# Antibody changes against a dehydrogenase NAD-binding domain protein

Target, a Streptomycetaceae 3-hydroxyacyl-CoA dehydrogenase NAD-binding domain-containing protein: MAFTVPADVENRPVAVIGSGTLGRRIALMFATRGGEVRIYDKSKEAGEAARAYVVENVAEVAAGIEGGSPGRAGVTDDMAEALAGAWLVVEAVPERLGAPTCPPDRASC

Starting antibody Fv, each chain numbered sequentially: VH: EVQLVQSGAEVKKPGESLKISCKGSGYTFTYYSIHWVRQAPGQRLEWMGSISTAKNKPAYNQKFKDRFVFSLDTSVSTAYLQISSLKAEDTAVYYCARFGGFGDDYWGQGTTVTVSS VL: DIQMTQSPSSVSASVGDRVTITCSASQGIRNFLNWYQQKPGKAPKLLIYHASSLQSGVPSRFSGSGSGTDFTLTISSLQPEDFATYYCQYDNAVLYTFGGGTKLEIK

The predicted pose of the binder on its target:
């Protein structure tokens, strides 16, 4: 199986699926590398809040990283638009990435 | 139906001050910075700076660090540009804008400022 | 700071001509380059974002290309309504810079 990396990969967005606490932190992490991040959420308002979080924090965080650079973040409530042209897709749903690891029968962890 | 509506034209004399308003509607005002852009007659567009509406924190283009003040009243979704000690060279159209970065840009209609003796 | 150099400063062309306008950045800006059209007495109108993405409602005769430091706006077949000044703009979360503009005049 032969596979060629497109010449414009660095110019393609990273898509982050989910705009919760984990999703926006992942989006911020990729944006501090100077690239483009597209945030998907069914709720347009939730997606816009996550974008605002990224935009408000990216410059400060990137300044603390060697080789860091503030990128850009966008938002969409259309999955096809979110995935269009993306070179990487990150699924940030609570049950898979940020869900509690405690068994259901424990009151505390 | 995102809109940015600016206050009307101003005619001023050198040494006076003015305050231009930019009212945003149709979106959550604190989710997008407001940018200010100047265009003197026959000249290029100049980015003056922006203000974070979430943090009430301005960032100025170095050229516009003196006499230009950005401020907000988020209770009425409004950003302001204040210019003090007006000079003839402040004669320009002043735009406010919301830049989305992904084809989601909105511009005010512009405020024409004329400074003459 | 990043400087944006636009050329030519003006161009005169006929209806139906192919017109190319260039914009160069003083250092790499990936694809964070927008193109705007401005007609006299009006606010700028976004044509192209991300160097090559066509804004909704913009005719397909407009196209953008380039990445890094060198960018091009092309009008494939000039129309009478395309008489305007065109600006490139670099934007990111912190810094925004316009090019000097290119005035397009129709012969």

The heavy chain meets the target helix bearing Glu48, Arg51 and Glu56. The light chain covers the loops around Asn11, Gly34 and Pro70, and both chains reach the strand carrying Arg72. All structures and binding outcomes here are computed, not measured.

## The Glu56 helix and neighbouring loops

The first candidate is heavy S52G/G100E with light H50Q. Heavy Ser52 hydrogen-bonds to target Glu56, the heavy Gly100 backbone to Arg51, and light His50 to Glu36 and Arg72. Introducing these changes lowers predicted affinity. Glu100 gains a salt bridge to Arg51, but Gly52 releases Glu56 and Gln50 keeps only Glu36, losses that may outweigh the gain.

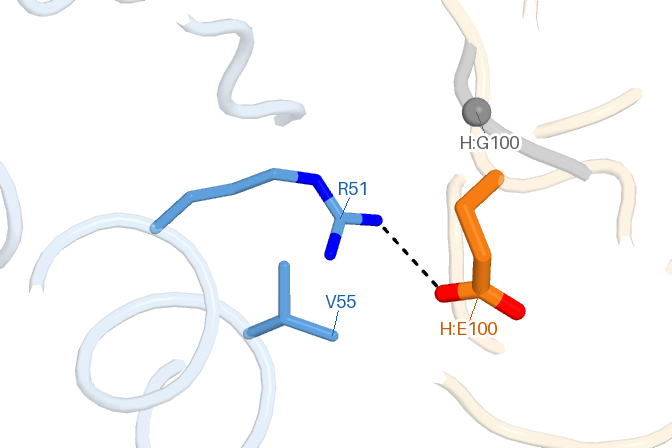
Heavy G100E near target Arg51 and Val55, with the old side chain gray, the new one orange and target residues blue. Only one of the repeated predictions is pictured each time, with dashes for its possible hydrogen bonds; the text follows the consensus of the predictions, so the two can differ.

Heavy S52N with light N31L/N92D again replaces the serine bonded to Glu56. Light Asn31 bonds to the target Asn11 backbone, while light Asn92 only grazes Pro70 and Arg72. The expected effect on affinity is strongly detrimental. Asn52 retains the Glu56 bond and Asp92 stays marginal, but Leu31 can only pack against Asn11. That lost polar contact may contribute, though no change is isolated.

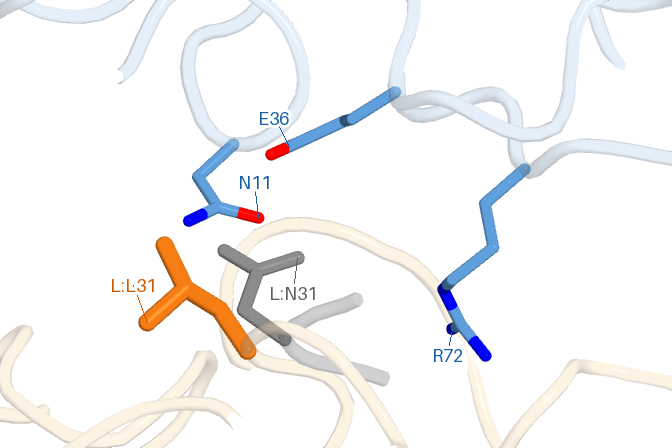
Light N31L with target Asn11, Glu36 and Arg72.

Heavy G100N adds a side chain where only backbone bonds to target Arg51. Following it, the modelled complex is about equally stable. Asn100 merely brushes Arg51 and Ala73, suggesting that the backbone bond is dispensable.

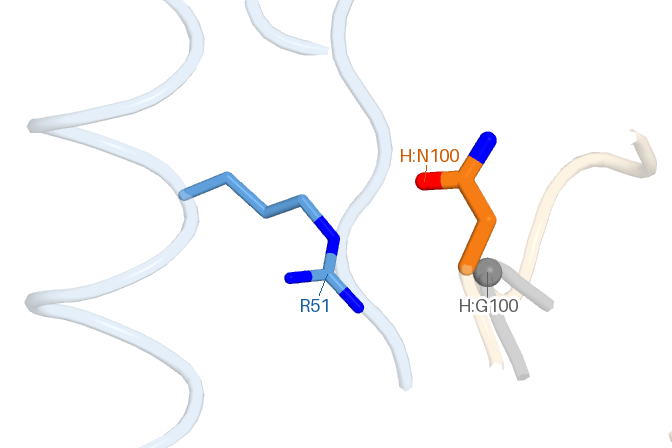
Heavy G100N beside target Arg51.

Next comes heavy A54N/G100T with light F32Y. Heavy Ala54 rests on target Glu56, Gly100 bonds to Arg51, and light Phe32 lies over Gly34, Gly35, Gly71 and Arg72. These changes leave predicted affinity about level. Asn54 packs on Glu56, Thr100 on Arg51, and Tyr32 bonds to the Gly34 backbone. Light Arg30 loses some contacts, so gains and losses may cancel.

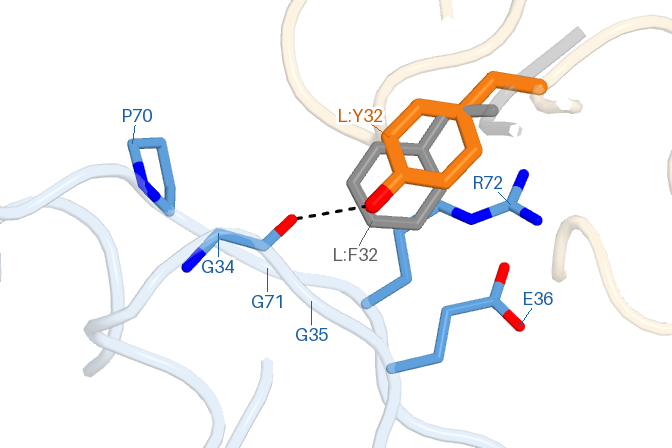
Light F32Y among target Gly34, Gly35, Glu36, Pro70, Gly71 and Arg72.

Heavy S52R alone replaces the small hydroxyl bonded to target Glu56. The predicted effect on affinity is severely detrimental. Arg52 finds no steady partner, and heavy Ala54 also leaves Glu56. Although its charge complements glutamate, arginine is probably too long for this position.

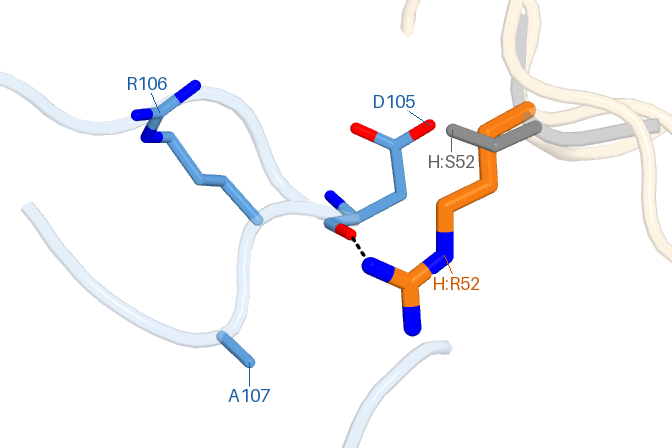
Heavy S52R with target Asp105, Arg106 and Ala107, the old binder laid onto the new pose.

## Around Arg72 and the glycine loops

Heavy A54E with light F32Y/D91N alters the alanine on target Glu56, the ring over Gly34 and Gly35, and the aspartate salt-bridged to Arg72. The resulting complex is predicted to be less stable. Tyr32 again bonds to Gly34, Asn91 hardly reaches Arg72, and Glu54 sits close to Glu56. Repulsion between those glutamates is a plausible cost.

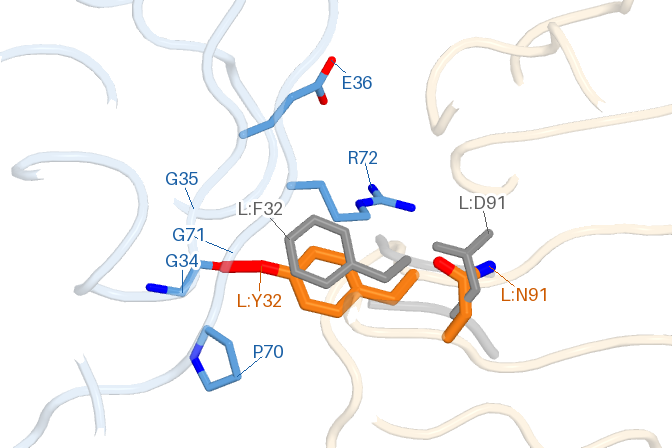
Light F32Y/D91N with target Gly34, Gly35, Glu36, Pro70, Gly71 and Arg72.

Another candidate pairs heavy F102M with light N31T/F32Y. Heavy Phe102 packs on target Arg38 and Arg72 through Gly74, light Asn31 bonds to Asn11, and light Phe32 covers the glycine loops. Introducing the set roughly keeps predicted affinity. Met102 touches Arg38, Gly74, Val75 and Glu81, Thr31 packs on Asn11, and Tyr32 bonds to the Gly35 backbone. A flexible hydrophobic chain seemingly can stand in for the heavy-chain ring.

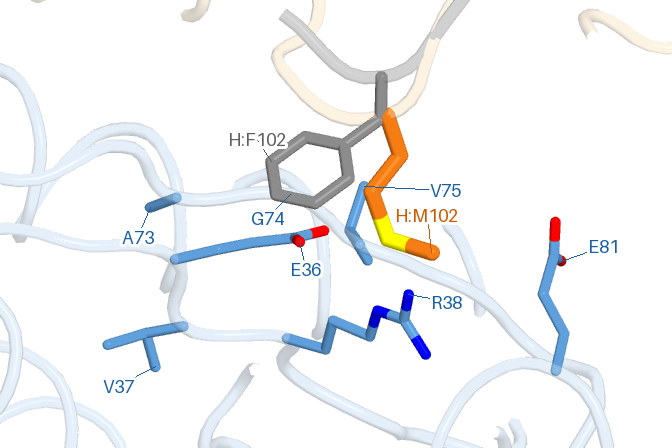
Heavy F102M against target Glu36 through Arg38, Ala73 through Val75, and Glu81.

Heavy S52H/F102M with light H50R replaces the serine on target Glu56, the ring on the strands, and the histidine linking Glu36 and Arg72. The expected effect on affinity is detrimental. Met102 still packs on the strands, but His52 touches Glu56 without bonding. Arg50 forms a salt bridge with Glu36 while approaching Arg38, whose like charge may offset the benefit.

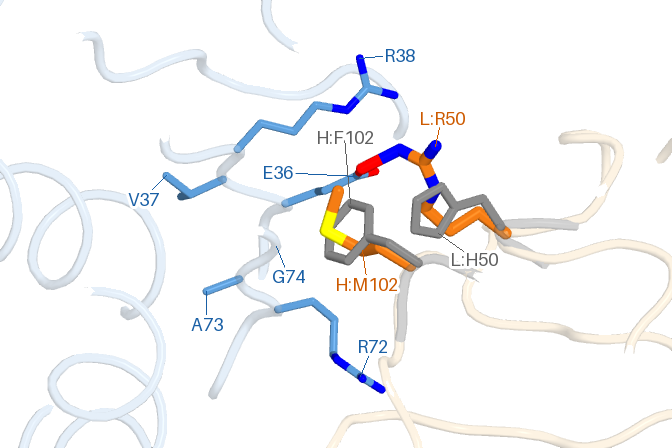
Heavy F102M and light H50R near target Glu36 through Arg38 and Arg72 through Gly74.

Light R30N shortens a residue that bonds to the backbones of target Glu10, Arg33 and Gly34. Following this change, the modelled complex is less stable. Asn30 holds only Gly34, and light Asn31 stops packing on Asn11. Arginine's reach and multiple donors probably let it tie these segments together.

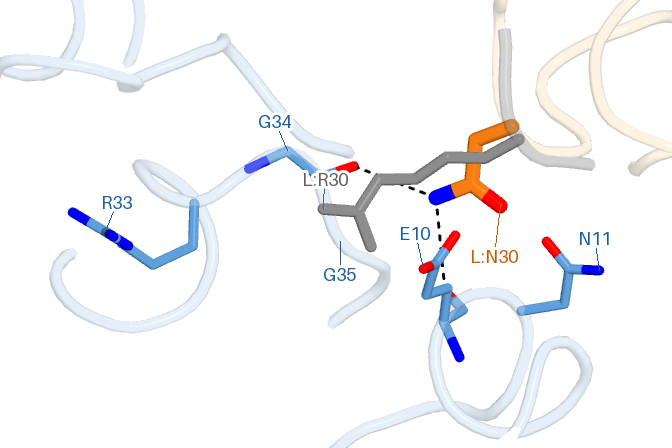
Light R30N with target Glu10, Asn11, Arg33, Gly34 and Gly35.

Light D91S removes the carboxylate salt-bridged to target Arg72. Introducing it raises predicted affinity, and this candidate becomes the working design. Ser91 makes little contact and light His50 lets go of Arg72, but light Asn92 now packs on Pro70 and bonds to its backbone. Heavy Tyr32 also gains packing on Glu48. The smaller residue may let the loop settle better, repaying the lost salt bridge.

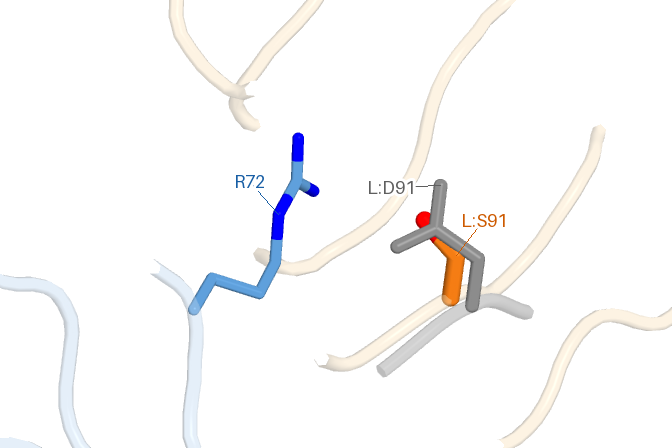
Light D91S beside target Arg72.

Light A93G removes the methyl from a residue whose backbone bonds to that of target Gly71. The predicted effect on affinity is strongly detrimental. That bond disappears, as does the one from light Asn92 to Pro70. Glycine's flexibility probably loosens the loop conformation that supports both.

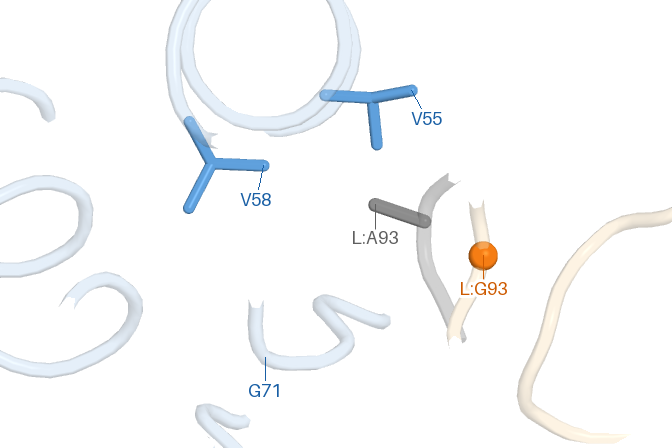
Light A93G near target Val55, Val58 and Gly71.

## The heavy-chain loops and Glu81

In the working design, heavy Ser52 bonds to target Glu56, Gly100 skims Arg51 and Arg72, and Phe102 packs on Arg38, Val75, Thr76 and Glu81. Following heavy S52T/G100L/F102R, the modelled complex is much less stable. Neither Thr52 nor Leu100 holds a steady contact. Arg102 pairs with Glu81 but crowds the positive Arg38, and heavy Tyr32 loses its Glu48 bond. Several of these costs may add together.

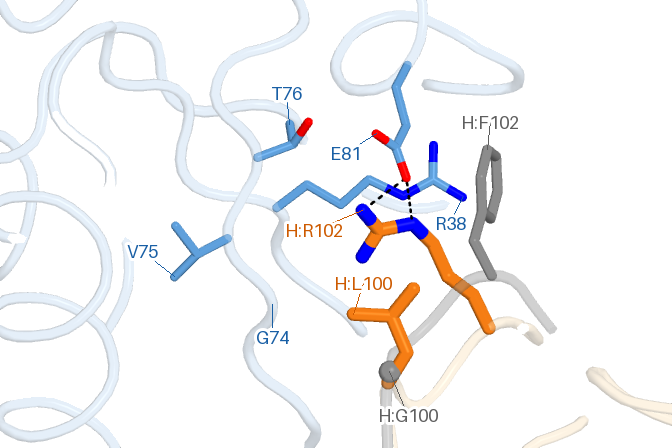
Heavy F102R/G100L with target Arg38, Gly74, Val75, Thr76 and Glu81, the old binder laid onto the new pose.

Heavy Y32G/K55R/G100K replaces a tyrosine on target Glu48 and Arg51, a lysine bonded to the Glu56 backbone, and the lightly engaged glycine. These changes raise predicted affinity and join light D91S in the working design. Gly32 bonds to Glu48 through its backbone, and Lys100 forms a salt bridge with Glu81. Arg55 pairs with Glu56 and bonds to the Ala49 backbone, despite nearby Arg24. Heavy Tyr31 shifts onto Lys44 and Val75. Charge matching and room freed by the lost ring could both help, but their shares are unknown.

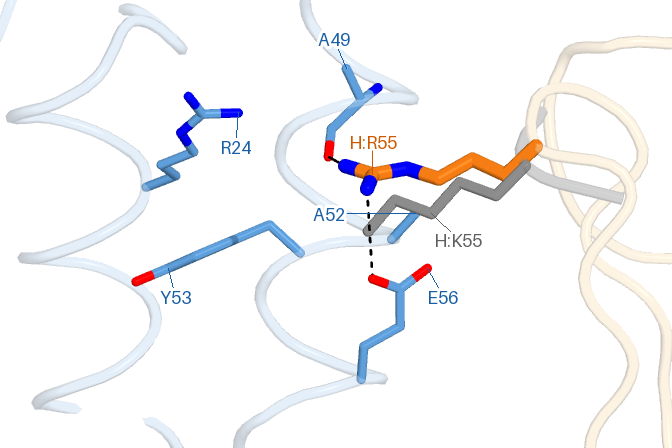
Heavy K55R with target Arg24, Ala49, Ala52, Tyr53 and Glu56, the old binder laid onto the new pose.

## The light-chain loops and the helix edge

Light A93V enlarges the alanine that now packs on target Val55 and bonds to the Gly71 backbone. The expected effect on affinity is detrimental. Val93 keeps both contacts and adds Val58, Arg72 and Ala73. The extra packing does not explain the decline, though a branched side chain may strain the loop.

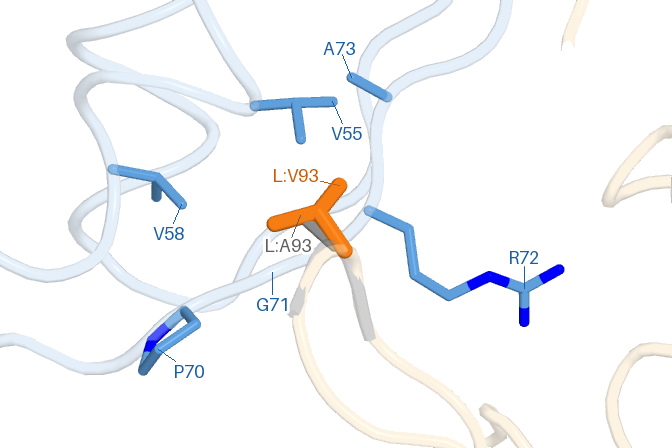
Light A93V among target Val55, Val58 and Pro70 through Ala73.

Light N31G/F32N/N92G removes the asparagine bonded to target Asn11, the ring spanning Gly34 through Glu36 and Arg72, and the asparagine on Pro70. The complex is predicted to be far less stable. No reliable binding arrangement emerges, so new contacts cannot be assigned. Stripping these side chains together probably leaves the light chain too little grip.

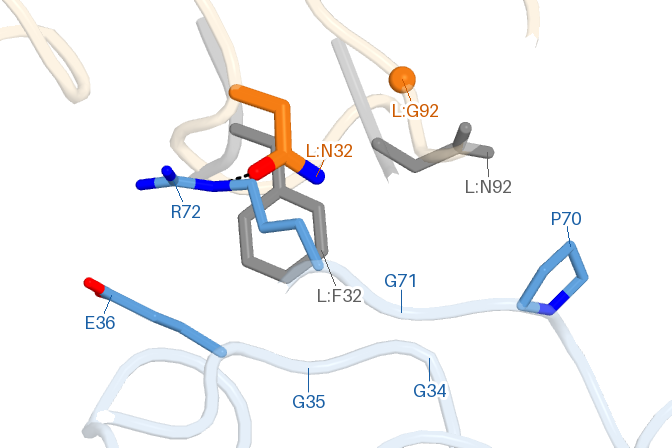
Light F32N/N92G with target Gly34, Gly35, Glu36, Pro70, Gly71 and Arg72.

Heavy R55N replaces the arginine touching target Ala49, Ala52 and Glu56. Introducing it leaves predicted affinity about the same, and the working design stands. Asn55 only grazes Ala52. Relief from Arg24 repulsion may balance the lost salt bridge, and Arg55 seems unnecessary for the earlier gain.

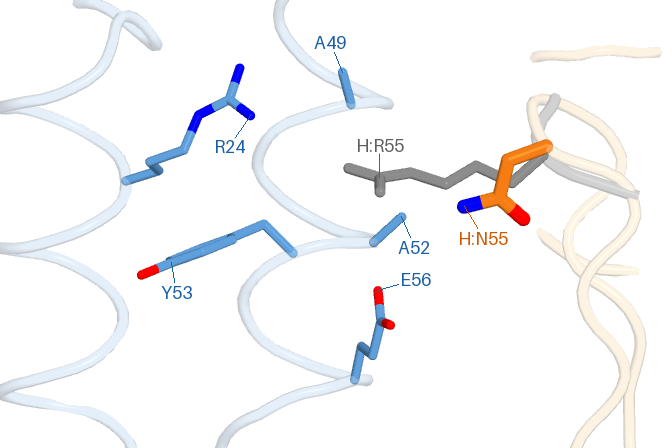
Heavy R55N with target Arg24, Ala49, Ala52, Tyr53 and Glu56.

## The whole interface

The best design carries heavy Y32G/K55R/G100K and light D91S. It has a confidently modelled interface and is predicted to bind far better than the start.

Its sequence: VH: EVQLVQSGAEVKKPGESLKISCKGSGYTFTYGSIHWVRQAPGQRLEWMGSISTARNKPAYNQKFKDRFVFSLDTSVSTAYLQISSLKAEDTAVYYCARFKGFGDDYWGQGTTVTVSS VL: DIQMTQSPSSVSASVGDRVTITCSASQGIRNFLNWYQQKPGKAPKLLIYHASSLQSGVPSRFSGSGSGTDFTLTISSLQPEDFATYYCQYSNAVLYTFGGGTKLEIK

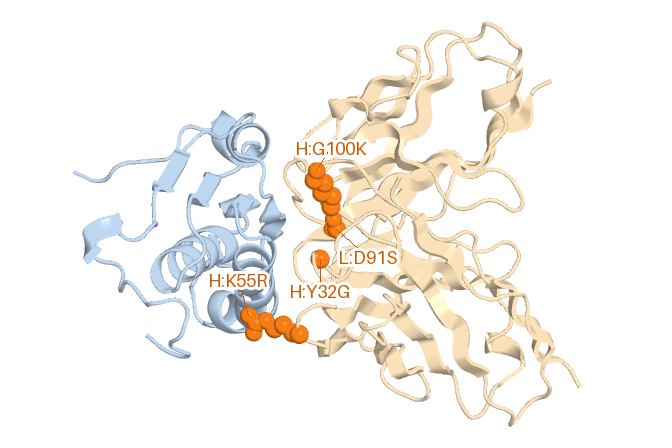
The final complex, with the target pale blue, the binder pale orange and side chains that differ from the start as orange spheres.

On the light chain, the predictions favor residues that grip exposed target backbone: a long hydrogen-bond donor at 30 and alanine at 93, where both glycine and valine fare worse. They also favor serine over aspartate at 91, and support an aromatic ring at 32 with asparagines at 31 and 92, although these last positions vary only in combinations.

On the heavy chain, they support hydrophobic packing from 102 against target Arg38, and Gly32 together with Lys100, facing Glu48 and Glu81. Position 55 accepts arginine or asparagine. Serine is the safest choice at 52, since every candidate replacing it scores lower, though only arginine is tried alone.

The predictions discourage negative charge beside target Glu56, positive charge beside Arg38, and stripping several light-chain contacts at once. An added salt bridge or extra packing does not by itself guarantee better predicted binding.